Designing a nanobody against a Nocardioides winged helix-turn-helix protein

The target is a winged helix-turn-helix domain-containing protein from Nocardioides.

Target sequence: MPRIARPDLPDVVEQAVEVFGARVRVALLRALNEHGPCTKAELHRLLGGSEANLHTHLMALEQAGVVRADPPRSDESGPVIRRYTVEHGQVEVLLEALGQAVRAPR

Starting nanobody binder, numbered sequentially along the chain: QVQLQESGGGLVQAGGSLRLSCVASGRSISNDYNVWFRQAPGKERKFVAAIQKDYLLYAESVKGRFTISRDNAKNTVHLQMNSLKPEDTAVYYCHSYDPAYRAAYWGKGTQVTVSS

Predicted complex (target, then binder):
Amino acid sequence: MPRIARPDLPDVVEQAVEVFGARVRVALLRALNEHGPCTKAELHRLLGGSEANLHTHLMALEQAGVVRADPPRSDESGPVIRRYTVEHGQVEVLLEALGQAVRAPR
Amino acid sequence: QVQLQESGGGLVQAGGSLRLSCVASGRSISNDYNVWFRQAPGKERKFVAAIQKDYLLYAESVKGRFTISRDNAKNTVHLQMNSLKPEDTAVYYCHSYDPAYRAAYWGKGTQVTVSS
């Protein structure tokens, strides 16, 4: 049986895989690009699914730097309504890195 | 307070060279993803080149002509631009992303104009 070894990839490529390797994360980025700043409730209305699962994906996107929450996160002290926006600079870096990692060398 | 300041832009004839610099103040950028973007009139901002440690990434349109580098002692990122073409005419922006603190910084840009 053939096997797929996980190669050592540059950190930026691993980060791109984590961000773009999930359908919900791509859908979240698309929704934010299309609609501008959105709350979690607005994104949930647009995309469906469970709110807990959506929160998990938004946290991962924020941790990867591809979205920003306003107000910013600090010590969690209670419910805060946050609006999320795309960090386009980081998205472009991850897209370019991923694309070059998968394209044939020239 | 973190600031990025680009310099080195100007008017140059096709085939010429320019060297852009982006000096950072307020924090060290040595562990950041350091990126150059450019924006031509009426177009979207486009990726040009990035450096993180020894990892280098170039847009296909600039490979072999542009070289990104970093001088950590001077807290400065450079973009050496050779064999310039009119299509390289744009405002060039310095960008620094700190993955540890999830913070992004942008310079105000420097104009590069390549005449035929």
């Amino acid at each position: 049986m053939p096997r797929i070894a996980r190669p050592d990839l540059p950190d930026v490529v691993e980060q791109a895989v984590e961000v773009f390797g999930a359908r919900v994360r791509v859908a979240l980025l698309r929704a934010l690009n299309e609609h501008g700043p959105c709350t979690k409730a607005e994104l949930h209305r647009l995309l469906g699914g469970s709110e807990a699962n959506l929160h998990t994906h938004l946290m991962a996107l924020e941790q990867a730097g591809v979205v920003r929450a306003d107000p910013p996160r600090s010590d969690e002290s209670g419910p805060v309504i946050r609006r999320y926006t795309v960090e386009h600079g980081q998205v472009e870096v991850l897209l370019e890195a991923l694309g070059q990692a998968v394209r044939a060398p020239r | 307070q973190v600031q990025l300041q680009e310099s080195g832009g100007g008017l140059v004839q096709a085939g010429g060279s320019l060297r852009l610099s982006c000096v950072a103040s307020g924090r060290s950028i040595s562990n950041d993803y350091n990126v150059w973007f450019r924006q031509a009139p009426g177009k979207e901002r486009k990726f040009v080149a990035a450096i993180q440690k020894d990892y280098l990434l170039y847009a296909e349109s600039v490979k072999g002509r542009f070289t990104i580098s970093r001088d950590n002692a001077k807290n400065t990122v450079h973009l050496q631009m050779n064999s310039l073409k009119p299509e390289d005419t744009a405002v060039y922006y310095c960008h620094s992303y700190d993955p540890a603190y999830r913070a992004a910084y942008w310079g105000k840009g420097t104009q590069v104009t390549v005449s035929s």

All structures and binding effects here are computed predictions, not experimental findings.

Q: In the binder's CDR3, Y97 hydrogen-bonds to the backbone of target A64 and G65 and rests against G65 and Q90. If you try Y to L at position 97, what outcome do you anticipate?

A: Essentially no change in predicted binding, so the starting design stays. Leucine still lies against G65 and Q90 but cannot make the hydrogen bonds, which suggests they contribute little.

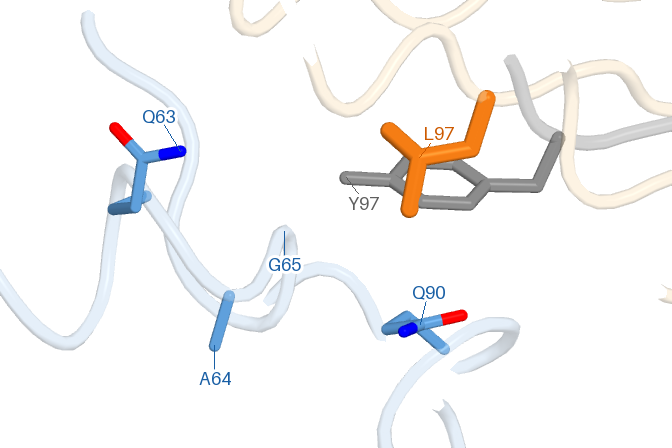
Y to L at position 97, with the old side chain gray, the new one orange, and target Q63, A64, G65 and Q90 blue. Throughout, dashed lines are the polar contacts of just the one model drawn; the description keeps to bonds found in a majority of the models.

Q: In CDR2, binder Y55 lies against target P10 and V12, and L57 against the helix residues E96, A97 and Q100. How does Y to W at position 55, together with L to N at position 57, affect recognition?

A: Predicted recognition suffers, and the candidate is dropped. Neither new residue can be placed reliably, so contacts offer no explanation, and the changes cannot be judged separately.

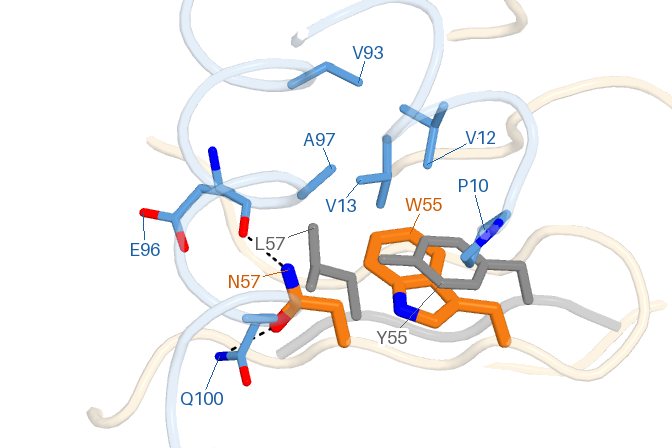
Y to W at position 55 and L to N at position 57, near target P10, V12, E96, A97 and Q100.

Q: Binder Y33, in CDR1, touches target V12 and Q90 and hydrogen-bonds to Q15. Does Y to R at position 33 gain or lose affinity?

A: It gains predicted affinity and becomes the best design so far. Arginine hydrogen-bonds to Q90 as well as Q15, and a long, flexible donor probably suits these glutamine amides. Binder H95 also gains a bond to Q90, and Y97 one to the backbone of target E62, while binder R102 now sits near the like charge of target R73.

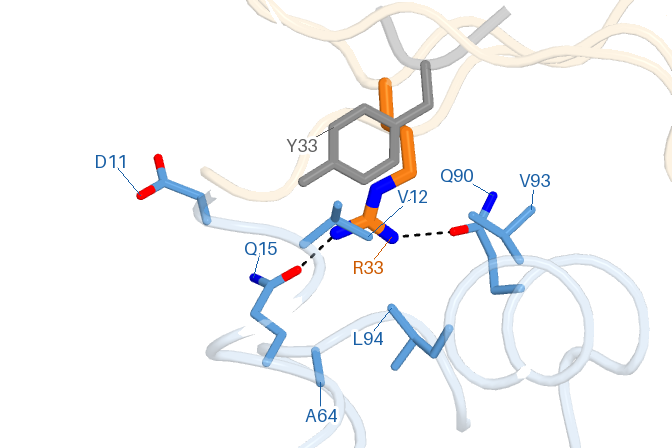
Y to R at position 33, beside target V12, Q15 and Q90.

Q: With R33 carried forward, binder Y55 still covers target P10 and V12, and L57 meets E96, A97 and Q100. Which way does affinity shift with Y to W at position 55 plus L to Y at position 57?

A: Sharply downward in the prediction, so neither change is kept. W55 touches only P10, while Y57 reaches V12, E96 and A97 but misses Q100. Binder K63 loses a hydrogen bond to Q100. The larger rings may crowd each other around V12.

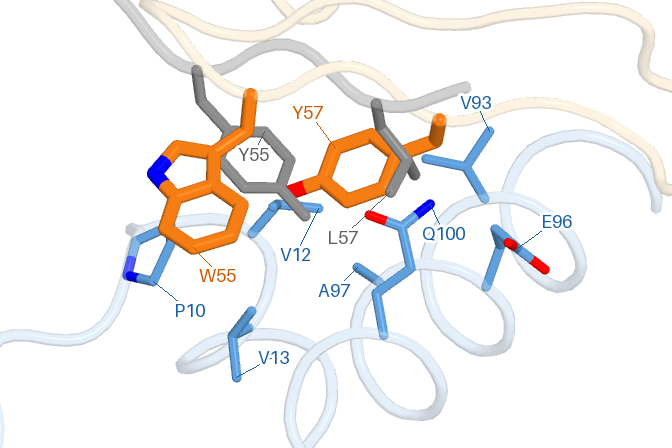
Y to W at position 55 and L to Y at position 57, near target P10, V12, E96 and A97.

Q: Binder Y55 sits on target P10 and V12. Would a candidate with Y to H at position 55 bind more weakly or more strongly than the best design so far?

A: Probably neither; predicted binding is roughly equal, and tyrosine stays. Histidine touches the same residues, so a smaller ring appears sufficient on this nonpolar patch.

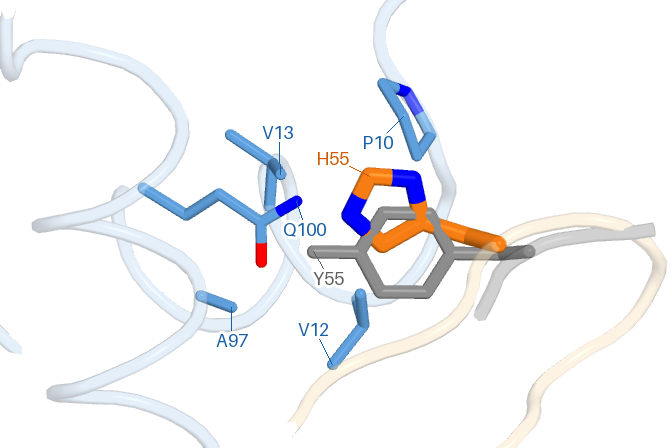
Y to H at position 55, beside target P10 and V12.

Q: Binder L57 nestles against target E96, A97 and Q100. What do you expect from L to Y at position 57 alone?

A: A predicted decline, so leucine stays. Tyrosine keeps those contacts and adds V12, but binder Y55 loses V12, and the hydrogen bonds from binder K63 and the Y58 backbone to Q100 disappear. The ring may be too bulky here. The steeper fall when W55 accompanies it suggests that tryptophan adds a cost of its own.

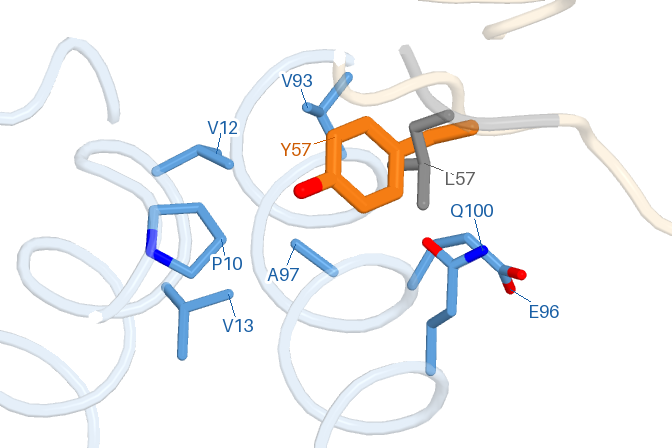
L to Y at position 57, near target V12, E96, A97 and Q100.

Q: Binder R33 hydrogen-bonds to target Q15 and Q90. What does R to K at position 33 do to recognition?

A: It looks essentially the same in the model, and arginine is retained. Lysine lies against Q90 and bonds to it, but not to Q15, hinting that Q90 is the more important partner.

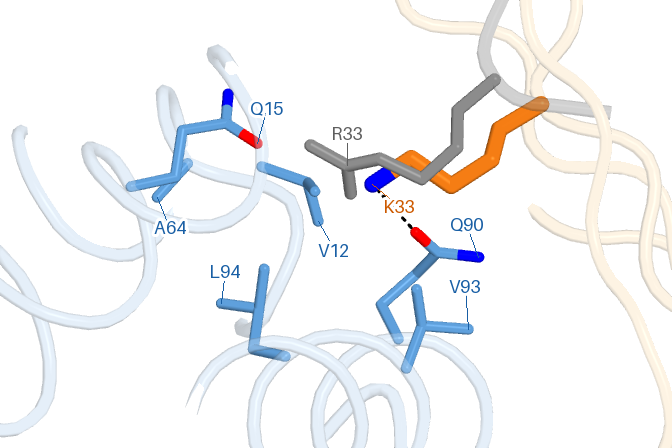
R to K at position 33, beside target Q15 and Q90.

Q: Starting again from binder R33 and its bonds to target Q15 and Q90, does R to F at position 33 gain or lose affinity?

A: It loses predicted affinity and is set aside. Phenylalanine settles against target V12 and V93 but cannot hydrogen-bond to the glutamines, and binder H95 also loses its bond to Q90. Nonpolar contact seems a poor substitute here.

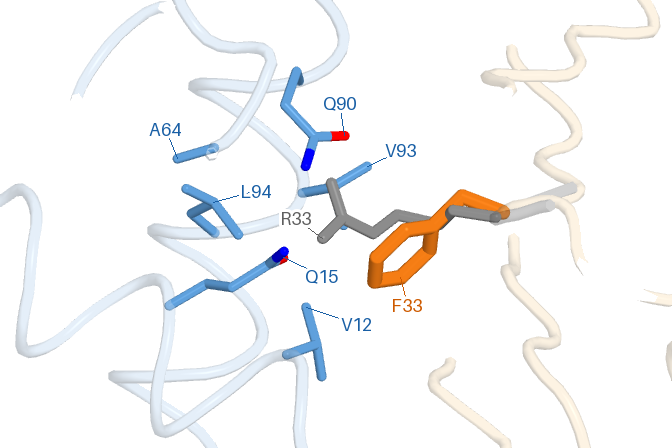
R to F at position 33, near target V12, Q15, Q90 and V93.

Q: Binder Y97 now bonds to the backbone of target E62 and G65 and touches A64, G65 and Q90. Predict the direction in which Y to Q at position 97 shifts affinity.

A: Neither direction; affinity is likely unchanged, and tyrosine remains. Glutamine only grazes G65 and Q90, while binder Y101 picks up target A64 and a hydrogen bond to Q15. That may compensate, although the earlier leucine result also suggests tyrosine's bonds are dispensable.

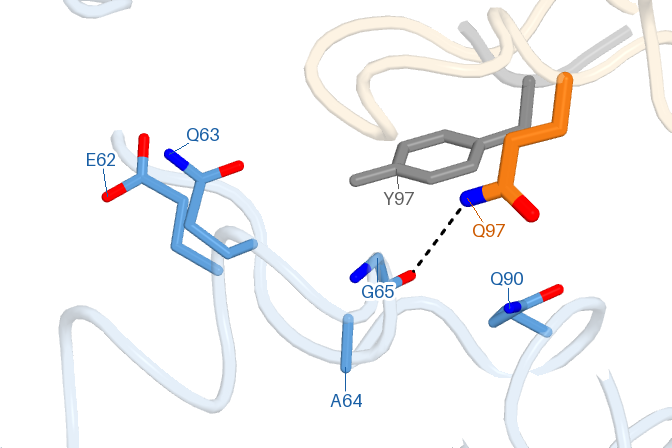
Y to Q at position 97, near target E62, A64, G65 and Q90.

Q: Binder R33 bonds to target Q15 and Q90, and L57 contacts E96, A97 and Q100. Would R to F at position 33 with L to I at position 57 bind more weakly or more strongly?

A: More weakly, the model predicts, so both are discarded. F33 touches V12, Q15 and Q90 without hydrogen bonds, and I57 trades Q100 for V12. Phenylalanine already does poorly alone, so isoleucine's own effect is unclear.

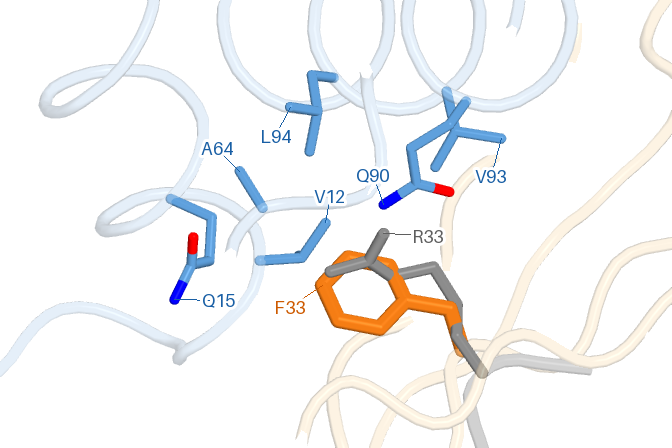
R to F at position 33, near target V12, Q15 and Q90.

Q: Binder R33 brings a positive charge to its bonds with target Q15 and Q90. What do you anticipate from R to Q at position 33?

A: Essentially no predicted change, and arginine stays. Neutral glutamine bonds to Q90 and touches V93. A hydrogen bond to Q90, shared by arginine, lysine and glutamine, therefore seems to matter more than charge.

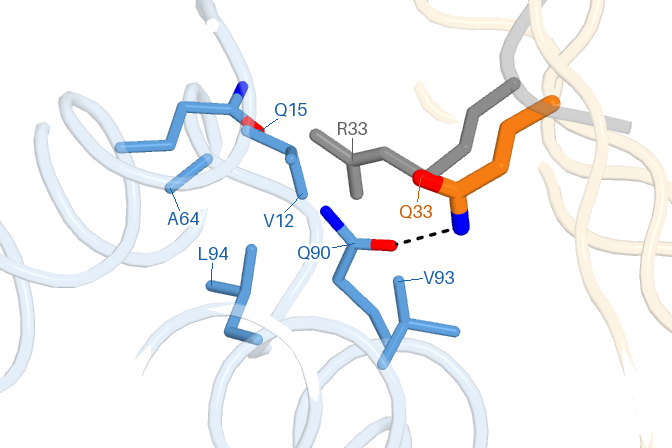
R to Q at position 33, near target Q15, Q90 and V93.

Q: Binder Y58, in CDR2, hydrogen-bonds to target Q100 through its backbone. How does Y to S at position 58 affect recognition?

A: Predicted recognition is about the same, and the change is not adopted. Serine just brushes target E96, and the bonds to Q100 from this position and binder K63 vanish. Neither the ring nor those bonds appear essential.

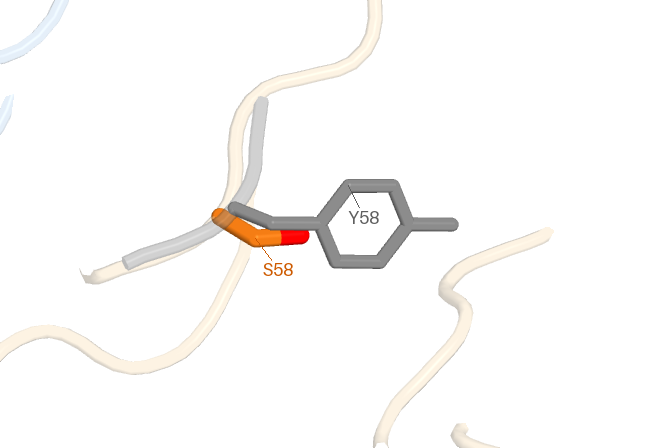
Y to S at position 58, with no target residue close enough to be drawn.

Q: Binder A59, also in CDR2, makes only glancing contact with target E96. Does A to S at position 59 gain or lose affinity?

A: Neither; predicted affinity is conserved, and alanine stays. Serine is equally marginal against E96, so its hydroxyl apparently finds nothing useful to do.

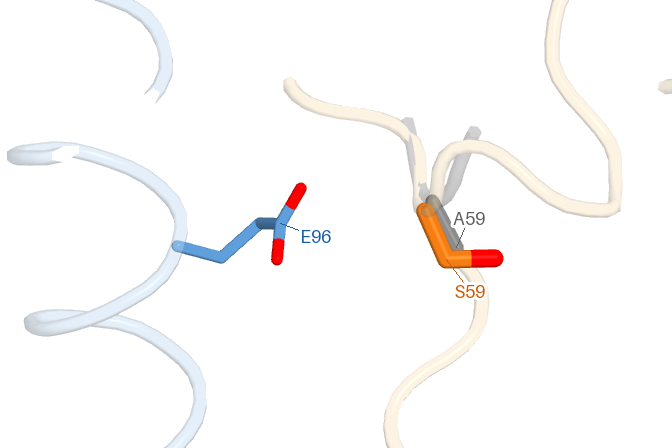
A to S at position 59, beside target E96.

Q: Binder R33 reaches out to bond with target Q15 and Q90. Which way does R to G at position 33 shift affinity?

A: Downward; affinity likely drops, and the candidate is rejected. Glycine has no lasting contact with the target, and binder H95 and Y97 also lose touch with Q90. As with phenylalanine, the missing bond to Q90 is a plausible cause.

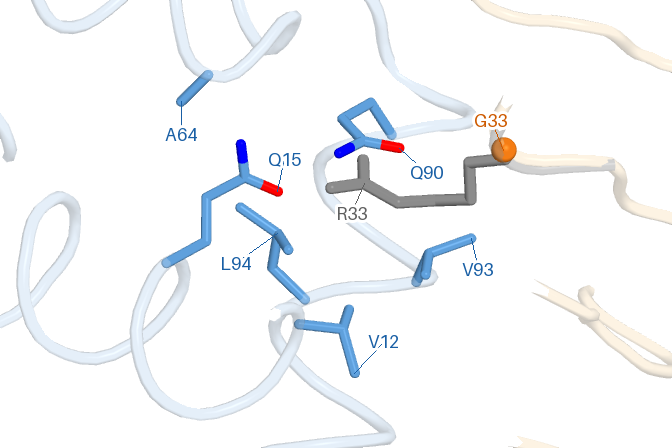
R to G at position 33, near target Q15 and Q90.

Q: Binder Y55 covers target P10 and V12, while Y97 bonds to the backbone of E62 and G65 and touches A64, G65 and Q90. Would Y to A at position 55 with Y to W at position 97 bind more weakly or more strongly?

A: More strongly, by prediction, and this becomes the best design so far. A55 scarcely reaches P10 and V12, while W97 lies against E62 and G65 and bonds to the backbone of target Q63. Binder A50, Q52 and K53 gain contact with target V93, V12 and D11 respectively, as several contacts with Q100 fade. Alanine may let CDR2 settle closer, and tryptophan's broad ring may suit the turn where a target helix ends, but neither change is tested alone.

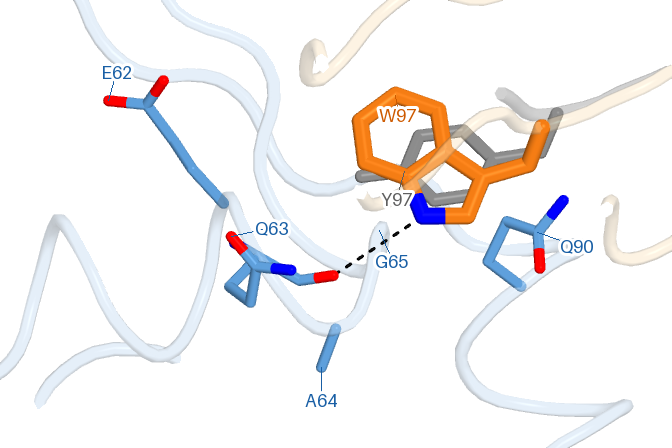
Y to W at position 97, near target E62, Q63 and G65.

Q: With A55 and W97 carried forward, binder R102 in CDR3 touches target E62 and Q63 and lies near R73, in a loop. What do you anticipate from R to L at position 102?

A: A predicted improvement, and the change is kept. Leucine rests against Q63 alone. Removing a positive charge near R73 probably relieves repulsion, outweighing the lost contact with E62.

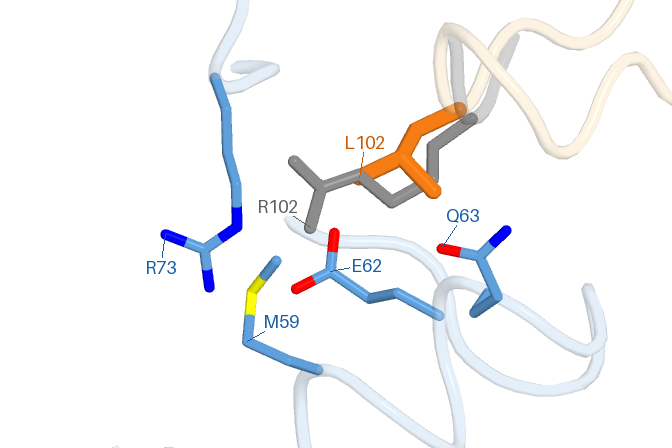
R to L at position 102, near target E62, Q63 and R73.

The best design overall carries R33, A55, W97 and L102. It is predicted to bind far better than the starting nanobody, with moderate confidence in the modelled interface.

Final sequence: QVQLQESGGGLVQAGGSLRLSCVASGRSISNDRNVWFRQAPGKERKFVAAIQKDALLYAESVKGRFTISRDNAKNTVHLQMNSLKPEDTAVYYCHSWDPAYLAAYWGKGTQVTVSS

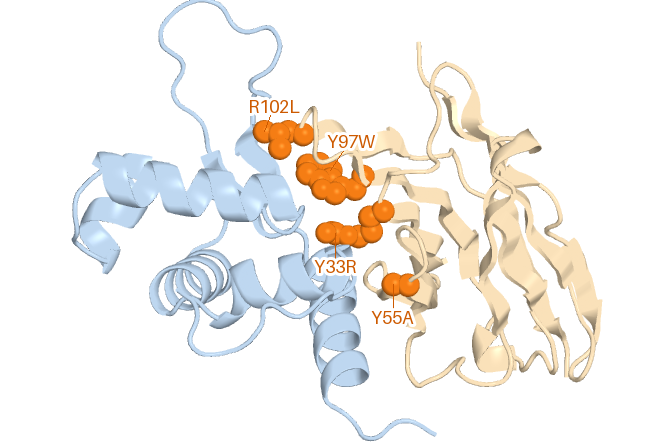
The whole final complex, with the target pale blue, the binder pale orange and the side chains that differ from the start as orange spheres.

Against this target, the predictions favor a flexible polar side chain at binder position 33 that hydrogen-bonds to target Q90. Arginine also reaches Q15, but lysine and glutamine do about as well; tyrosine, phenylalanine and glycine fare worse. Binder V35, F37, F47 and A50 cover the target helix bearing G89, E92, V93 and E96, though none is varied here.

In CDR2, the predictions favor leucine over bulky tyrosine at binder position 57, facing target V12, E96 and A97. They favor alanine at 55 paired with tryptophan at 97, the latter against target E62, Q63 and G65, and uncharged leucine at 102. Serine at 58 or 59 makes little difference. The features to avoid appear to be added bulk at binder positions 55 and 57, a residue at 33 that does not bond to Q90, and positive charge near target R73.